Target: Core-binding (CB) domain-containing protein from Actinomycetes.

Target sequence, possibly a single domain: MRAFPVDLPSGQRYWTVIDDDLCVVPVADQWLRFLRFGRSRAELTTKSHANGAALYFRWCLATGRNWTEAARDLGLFMVWLKYTPSRPVNGSTAVVFGPGAKPVRGERRINAILTAVRGLLSHAVSVGAAPGSVLGQI

Starting minibinder: SLAERLLRRLRRKYRLVKRKPKGAGEGEVEYVAYDADGNLVAKLTIRARSPDDDDDDDDDGEDVSLSPDLPDDVPAVLSLL

Computed backbone of the complex, before any changes:
């Protein structure tokens, strides 16, 4: 899962999310296009939101969670964000992470990611891609 | 790398021509994708990532972008991937 830039023929850029098979994640793509073009949000704001969404889906995959049901566990996502680097350091996955280690992300970055994820999940509910109960969990 | 995976997928479906974009700096390269009829369908731009980009949690040392040759009102990325 990662954010990915698309340059349209108009010269405008938007950011989407692609999975590990290089397929666009539909709910994220719909939300990010809505933010960029429907709400006229700045490109760099939508880039930040795309990165936050990509981390959420990556957490869901790494932990075996369905992304609509994972909303109840956002506290665990915050811990994962604090201690899980985006890429393996030196190609190794043997490095121990968790409480007592140095955080890999600061509180401001984590809060920005959570804001992005709440926006994604709210959008998903509004378009019928997620159940309304998700709104009470975020 | 993401660039190698995207090139591999695009090569399965399209004919790729490597070129240097007009006004490009060193380390920037462009692949132009053509369909079987010779129509341009997309461009893939690859360049070295800036080392001071603090917001990028997916840094692999390269910036990769796709430029579909479809109208603005079409979700062009979905049609290429």

All structures and outcomes here were computed rather than measured, and real binding may differ.

## Candidate 1

Incorporating Arg9Lys + Ser67Arg + Ser79Asn was predicted to boost affinity. Binder Arg9 had hydrogen bonded to the backbone of target Asp21; lysine kept that bond, added one to the backbone of target Leu22 and rested against that residue. Binder Arg67 lay against target Asp7, which serine had only grazed. Binder Asn79 reached target Cys23 and Val24 and bonded to the Val24 backbone, where serine had made no lasting contact.

No single swap could be credited from this comparison, and all three were carried forward.

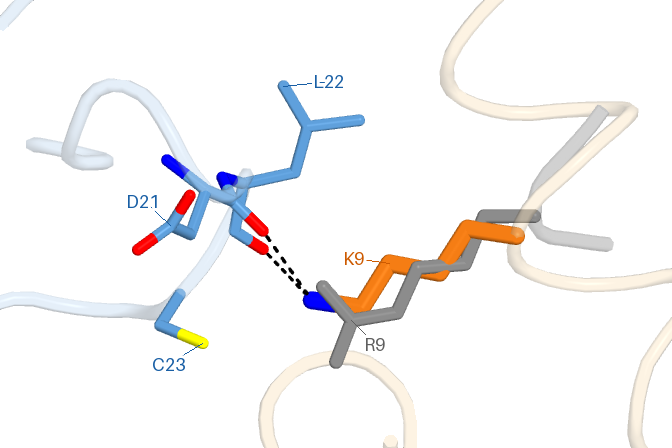
Arg9Lys beside target Asp21, Leu22 and Cys23, with the old side chain in gray, the new one in orange and target residues in blue. Here and below, any dashes link polar atoms that lie close in one sampled model; only those that persist from model to model count as bonds in the text.

## Candidate 2

The predicted outcome for Leu6Lys + Asp55Ser + Asp59Glu, against the best design so far, was a large loss. The model could not place this binder reliably. Binder Leu6, in the first helix, had sat against target Phe4 and Leu22, so a charge on that hydrophobic patch was a plausible cause, though the loop swaps may have contributed.

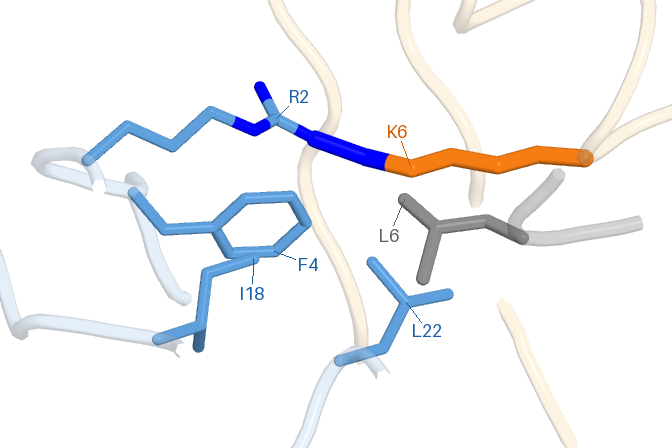
Leu6Lys with target Arg2, Phe4, Ile18 and Leu22.

## Candidate 3

The Asp54Ala variant was expected to bind about as tightly as the best design so far. Neither residue at this binder loop position engaged the target steadily, which probably explained why the charge was dispensable. The swap was not kept.

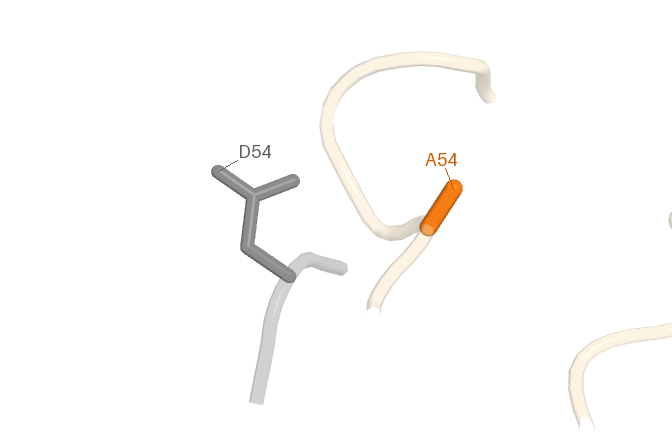
Asp54Ala, with the old binder laid onto the new pose and no target residue near enough to draw.

## Candidate 4

Per the model, Val74Arg probably left recognition of the target intact. Binder Val74, in the second helix, had touched target Val6, while arginine found no stable partner. Binder Asp72 traded its salt bridge with target Arg33 for contacts with target Leu8 and Ser10. Gains and losses may have cancelled, and valine stayed.

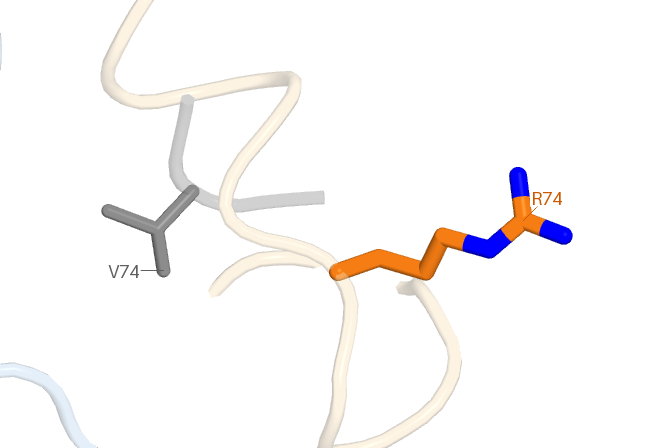
Val74Arg, with the old binder superimposed on the new pose and no target residue in drawing range.

## Candidate 5

With Asp53Ser in place, the modelled binder appeared to match the best design so far. Binder Asp53 had paired with target Lys47 in the starting design, but that salt bridge was already gone. Serine made no lasting contact either and was not adopted.

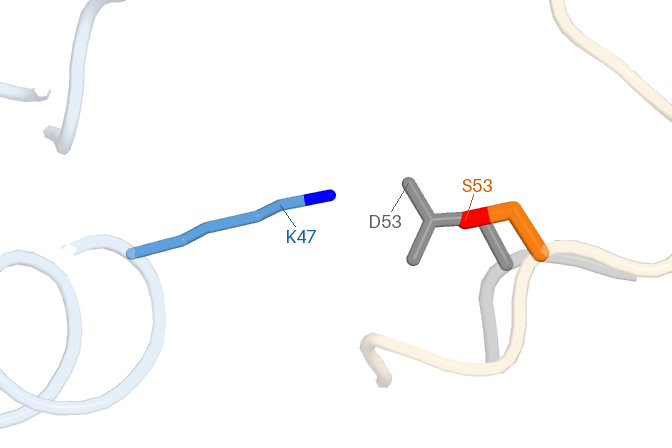
Asp53Ser with target Lys47.

## Candidate 6

Introducing Asp63Phe was predicted to raise affinity. The aspartate, on the binder's fourth strand, had lacked a steady partner, whereas phenylalanine settled against target Pro5, Arg13 and Trp15. An aromatic ring suits the flat faces of proline, arginine and tryptophan, and this packing likely drove the gain. Binder Asp54 also picked up a backbone hydrogen bond to target Lys47. The swap was carried forward.

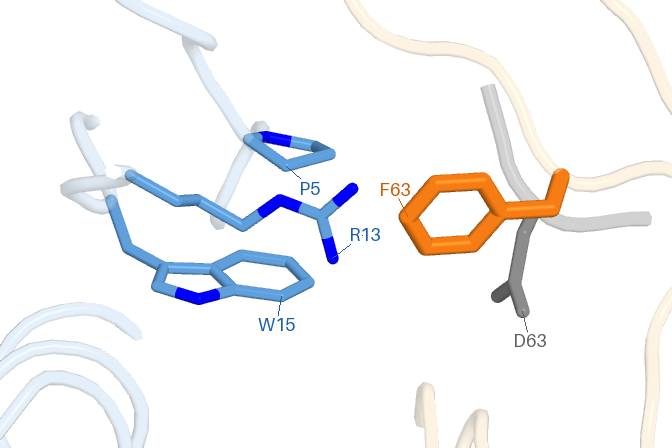
Asp63Phe with target Pro5, Arg13 and Trp15.

## Candidate 7

For Leu2Lys + Asp54Gly + Asn79Asp, the computed result was a large loss against the best design so far. No dependable pose emerged. Binder Leu2 had leaned on target Arg2 and Phe4, so lysine may have both weakened hydrophobic packing and repelled the arginine. Its effect could not be separated from those of the other swaps.

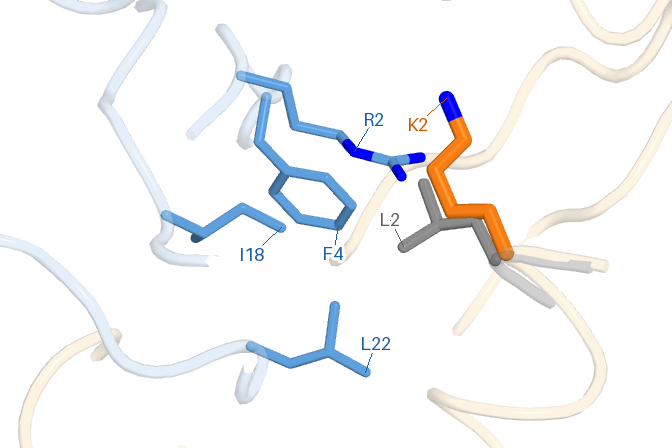
Leu2Lys with target Arg2, Phe4, Ile18 and Leu22.

## Candidate 8

The Leu2Ile + Lys9Gln + Leu66Phe variant was expected to bind more weakly than the best design so far. Binder Ile2 still met target Arg2 and Phe4, and binder Phe66 preserved both the contact with target Phe4 and the backbone pairing with target Pro5 and Asp7. Binder Gln9, however, lost lysine's hydrogen bonds to target Asp21 and Leu22. That was the most visible suspect, although it was not tested alone.

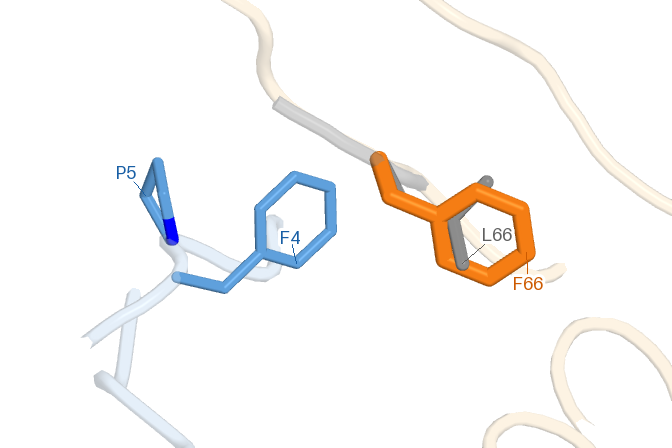
Leu66Phe with target Phe4 and Pro5.

## Candidate 9

According to the model, Leu2Tyr probably impaired recognition of the target. Tyrosine retained leucine's contacts with target Arg2 and Phe4 and also reached target Ile18 and Leu22, while the binder's acidic loop lost its bond to target Lys47. The local contacts did not explain the decline; the larger, more polar ring may simply have fitted less well.

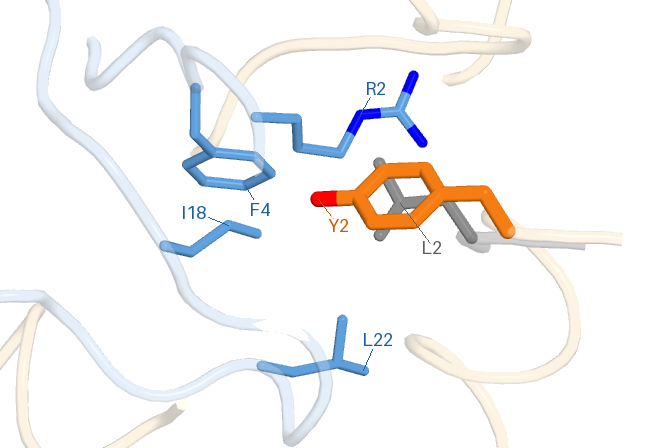
Leu2Tyr with target Arg2, Phe4, Ile18 and Leu22.

## Candidate 10

With Leu2Gln + Leu6Ile + Leu78Ile in place, the binder was predicted to fall far short of the best design so far. Its position on the target became uncertain. Between them, the three binder leucines had covered target Arg2, Phe4, Leu22 and Val24. Added polarity or altered branching could have spoiled that fit.

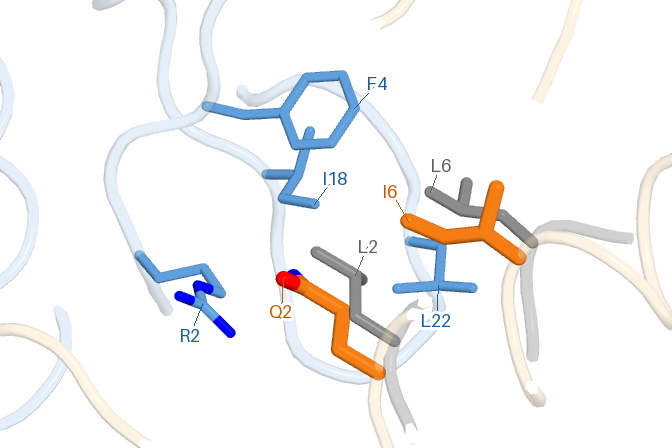
Leu2Gln + Leu6Ile with target Arg2, Phe4, Ile18 and Leu22.

## Candidate 11

Incorporating Leu6Val + Asp57Gln + Asn79Trp reduced predicted affinity. The shorter binder Val6 still touched target Leu22 but no longer reached target Phe4. Binder Trp79 lost asparagine's hold on target Cys23 and Val24. Binder Gln57 exchanged a salt bridge with target Arg58 for packing against target Arg2 and Ala3 and a hydrogen bond to target Asn51. These new contacts apparently did not make up for the losses, and the swaps were dropped.

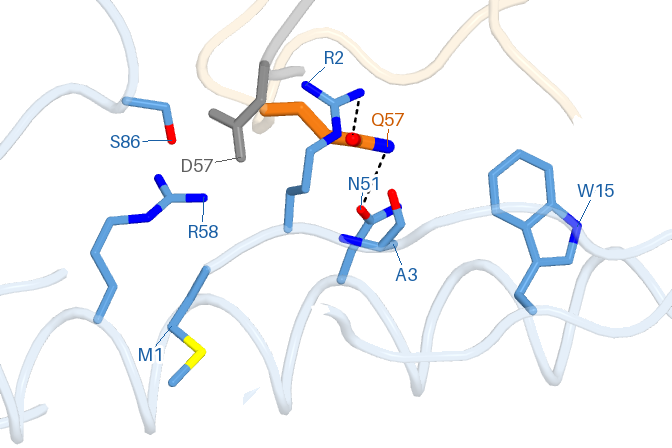
Asp57Gln among target residues including Arg2, Ala3, Asn51 and Arg58.

## Candidate 12

The modelled outcome for Leu70Pro + Asp73Thr + Val74Ala, relative to the best design so far, was a gain. Binder positions 70 and 73 had no steady target contact before or after, and alanine met target Val6 as valine had.

New contacts appeared nearby: binder Arg67 with target Pro9, binder Pro75 with target Val24, and binder Leu78 with target Phe4. The bonds to target Arg33 were lost. A stiffer loop and a smaller side chain may have let the second helix seat better. The three swaps were carried forward together.

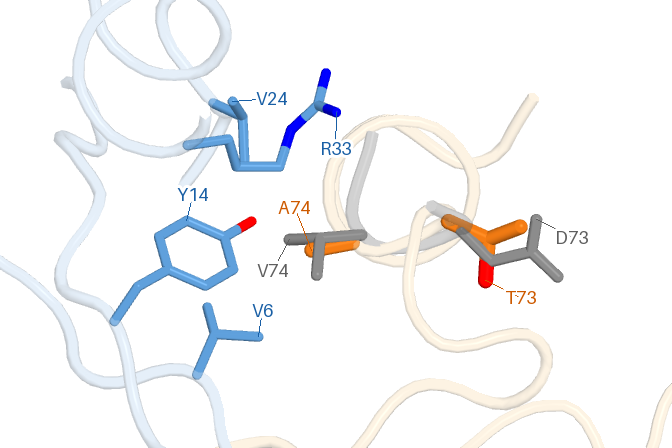
Val74Ala + Asp73Thr with target Val6, Tyr14, Val24 and Arg33.

## Candidate 13

The Pro68Arg variant was expected to bind far more weakly than the best design so far. Binder Pro68 had nestled against target Val6, whereas arginine only brushed target Asp7 and Pro9. More distant bonds to target Leu22, Lys47 and Arg58 also disappeared. Proline probably supplied both a compact nonpolar contact and a backbone shape that positioned the rest of the binder.

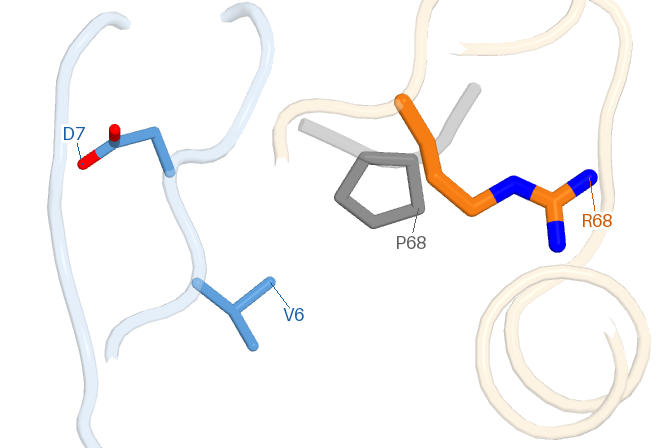
Pro68Arg with target Val6 and Asp7.

## Candidate 14

Per the model, Leu2Ala + Lys9Arg + Leu78Met probably impaired recognition severely. There was no trustworthy pose from which to read new contacts. The original residues had engaged target Arg2, Phe4, Asp21, Leu22 and Val24, so several neighboring anchors may have weakened at once.

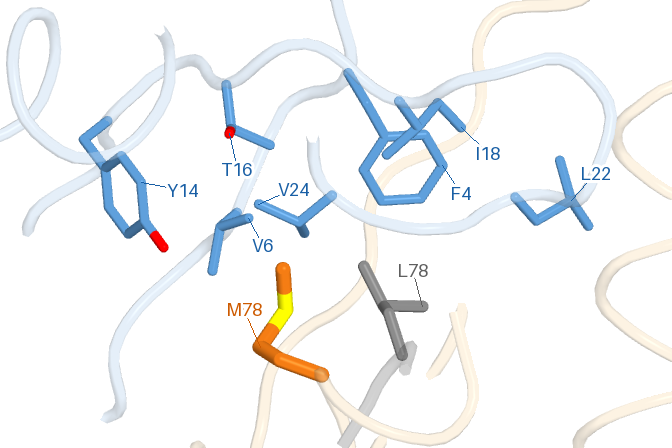
Leu78Met among target residues including Phe4, Val6, Leu22 and Val24.

## Candidate 15

Carrying Ala33Ile, the binder appeared to equal the best design so far in predicted binding. This position on the binder's second strand stayed out of steady contact with the target, so the extra bulk presumably had nothing to add. Alanine was retained.

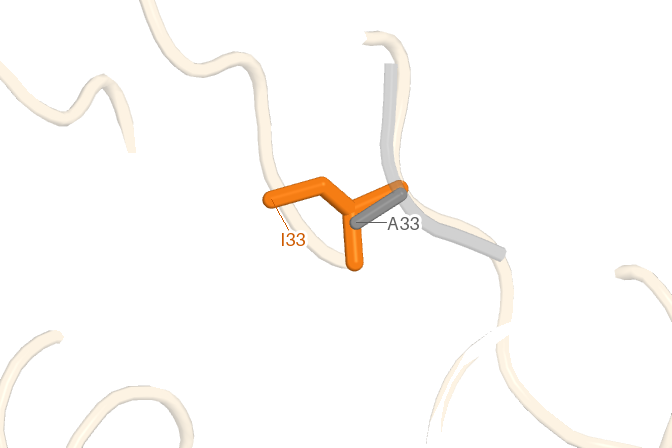
Ala33Ile, with no target residue close enough to show.

## Candidate 16

Introducing Lys9Arg alone was predicted to reduce affinity sharply. Arginine still bonded to the backbone of target Asp21 but lost both the hydrogen bond and the packing with target Leu22. This reversal isolated one swap from Candidate 1 and supported a contribution from lysine there. Since both residues are positive, the preference probably reflected how lysine's compact amino group fitted the backbone carbonyls of this target loop.

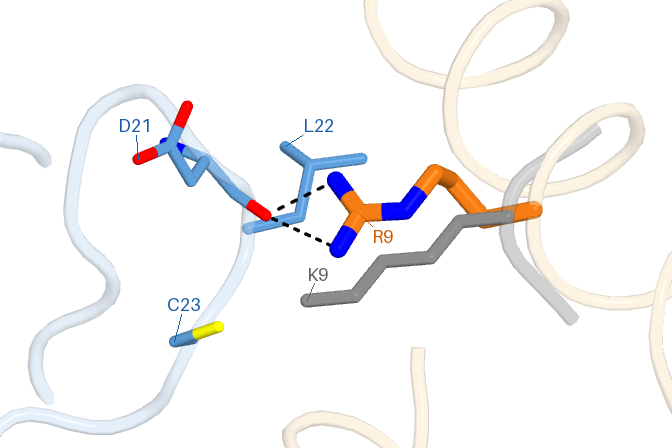
Lys9Arg with target Asp21, Leu22 and Cys23.

## Candidate 17

The computed outcome for Asp72Glu, compared with the best design so far, was a large loss. Binder Asp72 had only skimmed target Arg33, and glutamate had no stable partner. Elsewhere, binder Pro71 gained contact with target Leu8, and the bond to target Lys47 vanished. These small changes did not explain so large a drop.

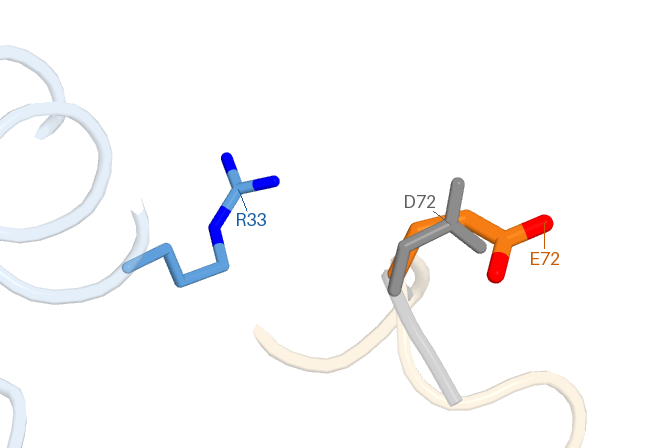
Asp72Glu with target Arg33.

## Candidate 18

The Glu26Pro + Asp54Ala + Asp57Ala variant was expected to bind about as tightly as the best design so far. Binder position 26 had no lasting target contact in either form. The alanines gave up binder Asp54's backbone bond to target Lys47 and binder Asp57's salt bridge with target Arg58, suggesting that these loop contacts contributed little. The swaps were not kept.

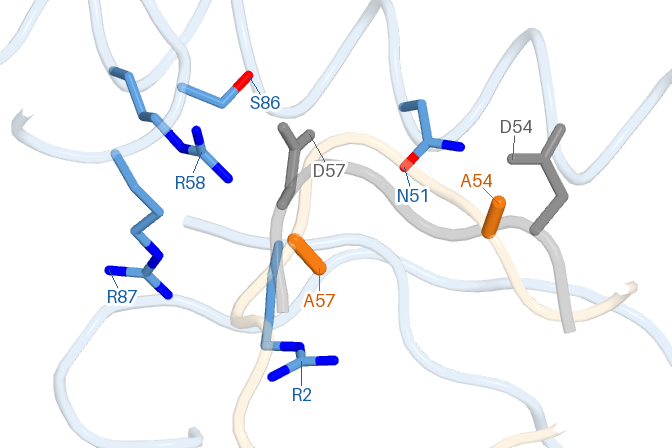
Asp57Ala + Asp54Ala with target Arg2, Asn51, Arg58, Ser86 and Arg87.

## The resulting design

Candidate 12 was the best overall, with a confidently modelled interface and far better predicted binding than the start. It carried Arg9Lys + Asp63Phe + Ser67Arg + Leu70Pro + Asp73Thr + Val74Ala + Ser79Asn.

Final sequence: SLAERLLRKLRRKYRLVKRKPKGAGEGEVEYVAYDADGNLVAKLTIRARSPDDDDDDDDDGEFVSLRPDPPDTAPAVLNLL

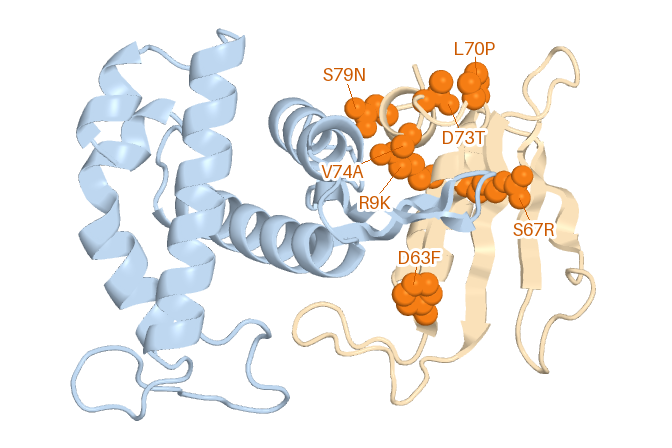
The final complex, with the target in pale blue, the binder in pale orange and side chains that differ from the start as orange spheres.

## What the predictions favored

The predictions favored a binder strand paired through Leu66 with the backbone of target Pro5 and Asp7. Along that strand, they preferred an aromatic residue at binder position 63, against target Pro5, Arg13 and Trp15, and proline at 68, against target Val6.

Binder leucines 2, 6 and 78 covered the hydrophobic patch of target Phe4, Leu22 and Val24. At its edge, binder Lys9 and Asn79 hydrogen bonded to the target backbone, with lysine strongly preferred to arginine. Binder Arg67, Pro70, Thr73, Ala74 and Asn79 were supported only as members of groups.

Every candidate that replaced one of those three leucines fared worse, though only Leu2Tyr was tested alone. Such replacements were the changes to avoid, along with arginine at binder position 9 or 68 and, for unclear reasons, glutamate at 72. The acidic side chains at binder positions 53, 54 and 57 appeared dispensable, suggesting that this target rewarded well-fitted nonpolar side chains and backbone hydrogen bonds more than salt bridges from the loop.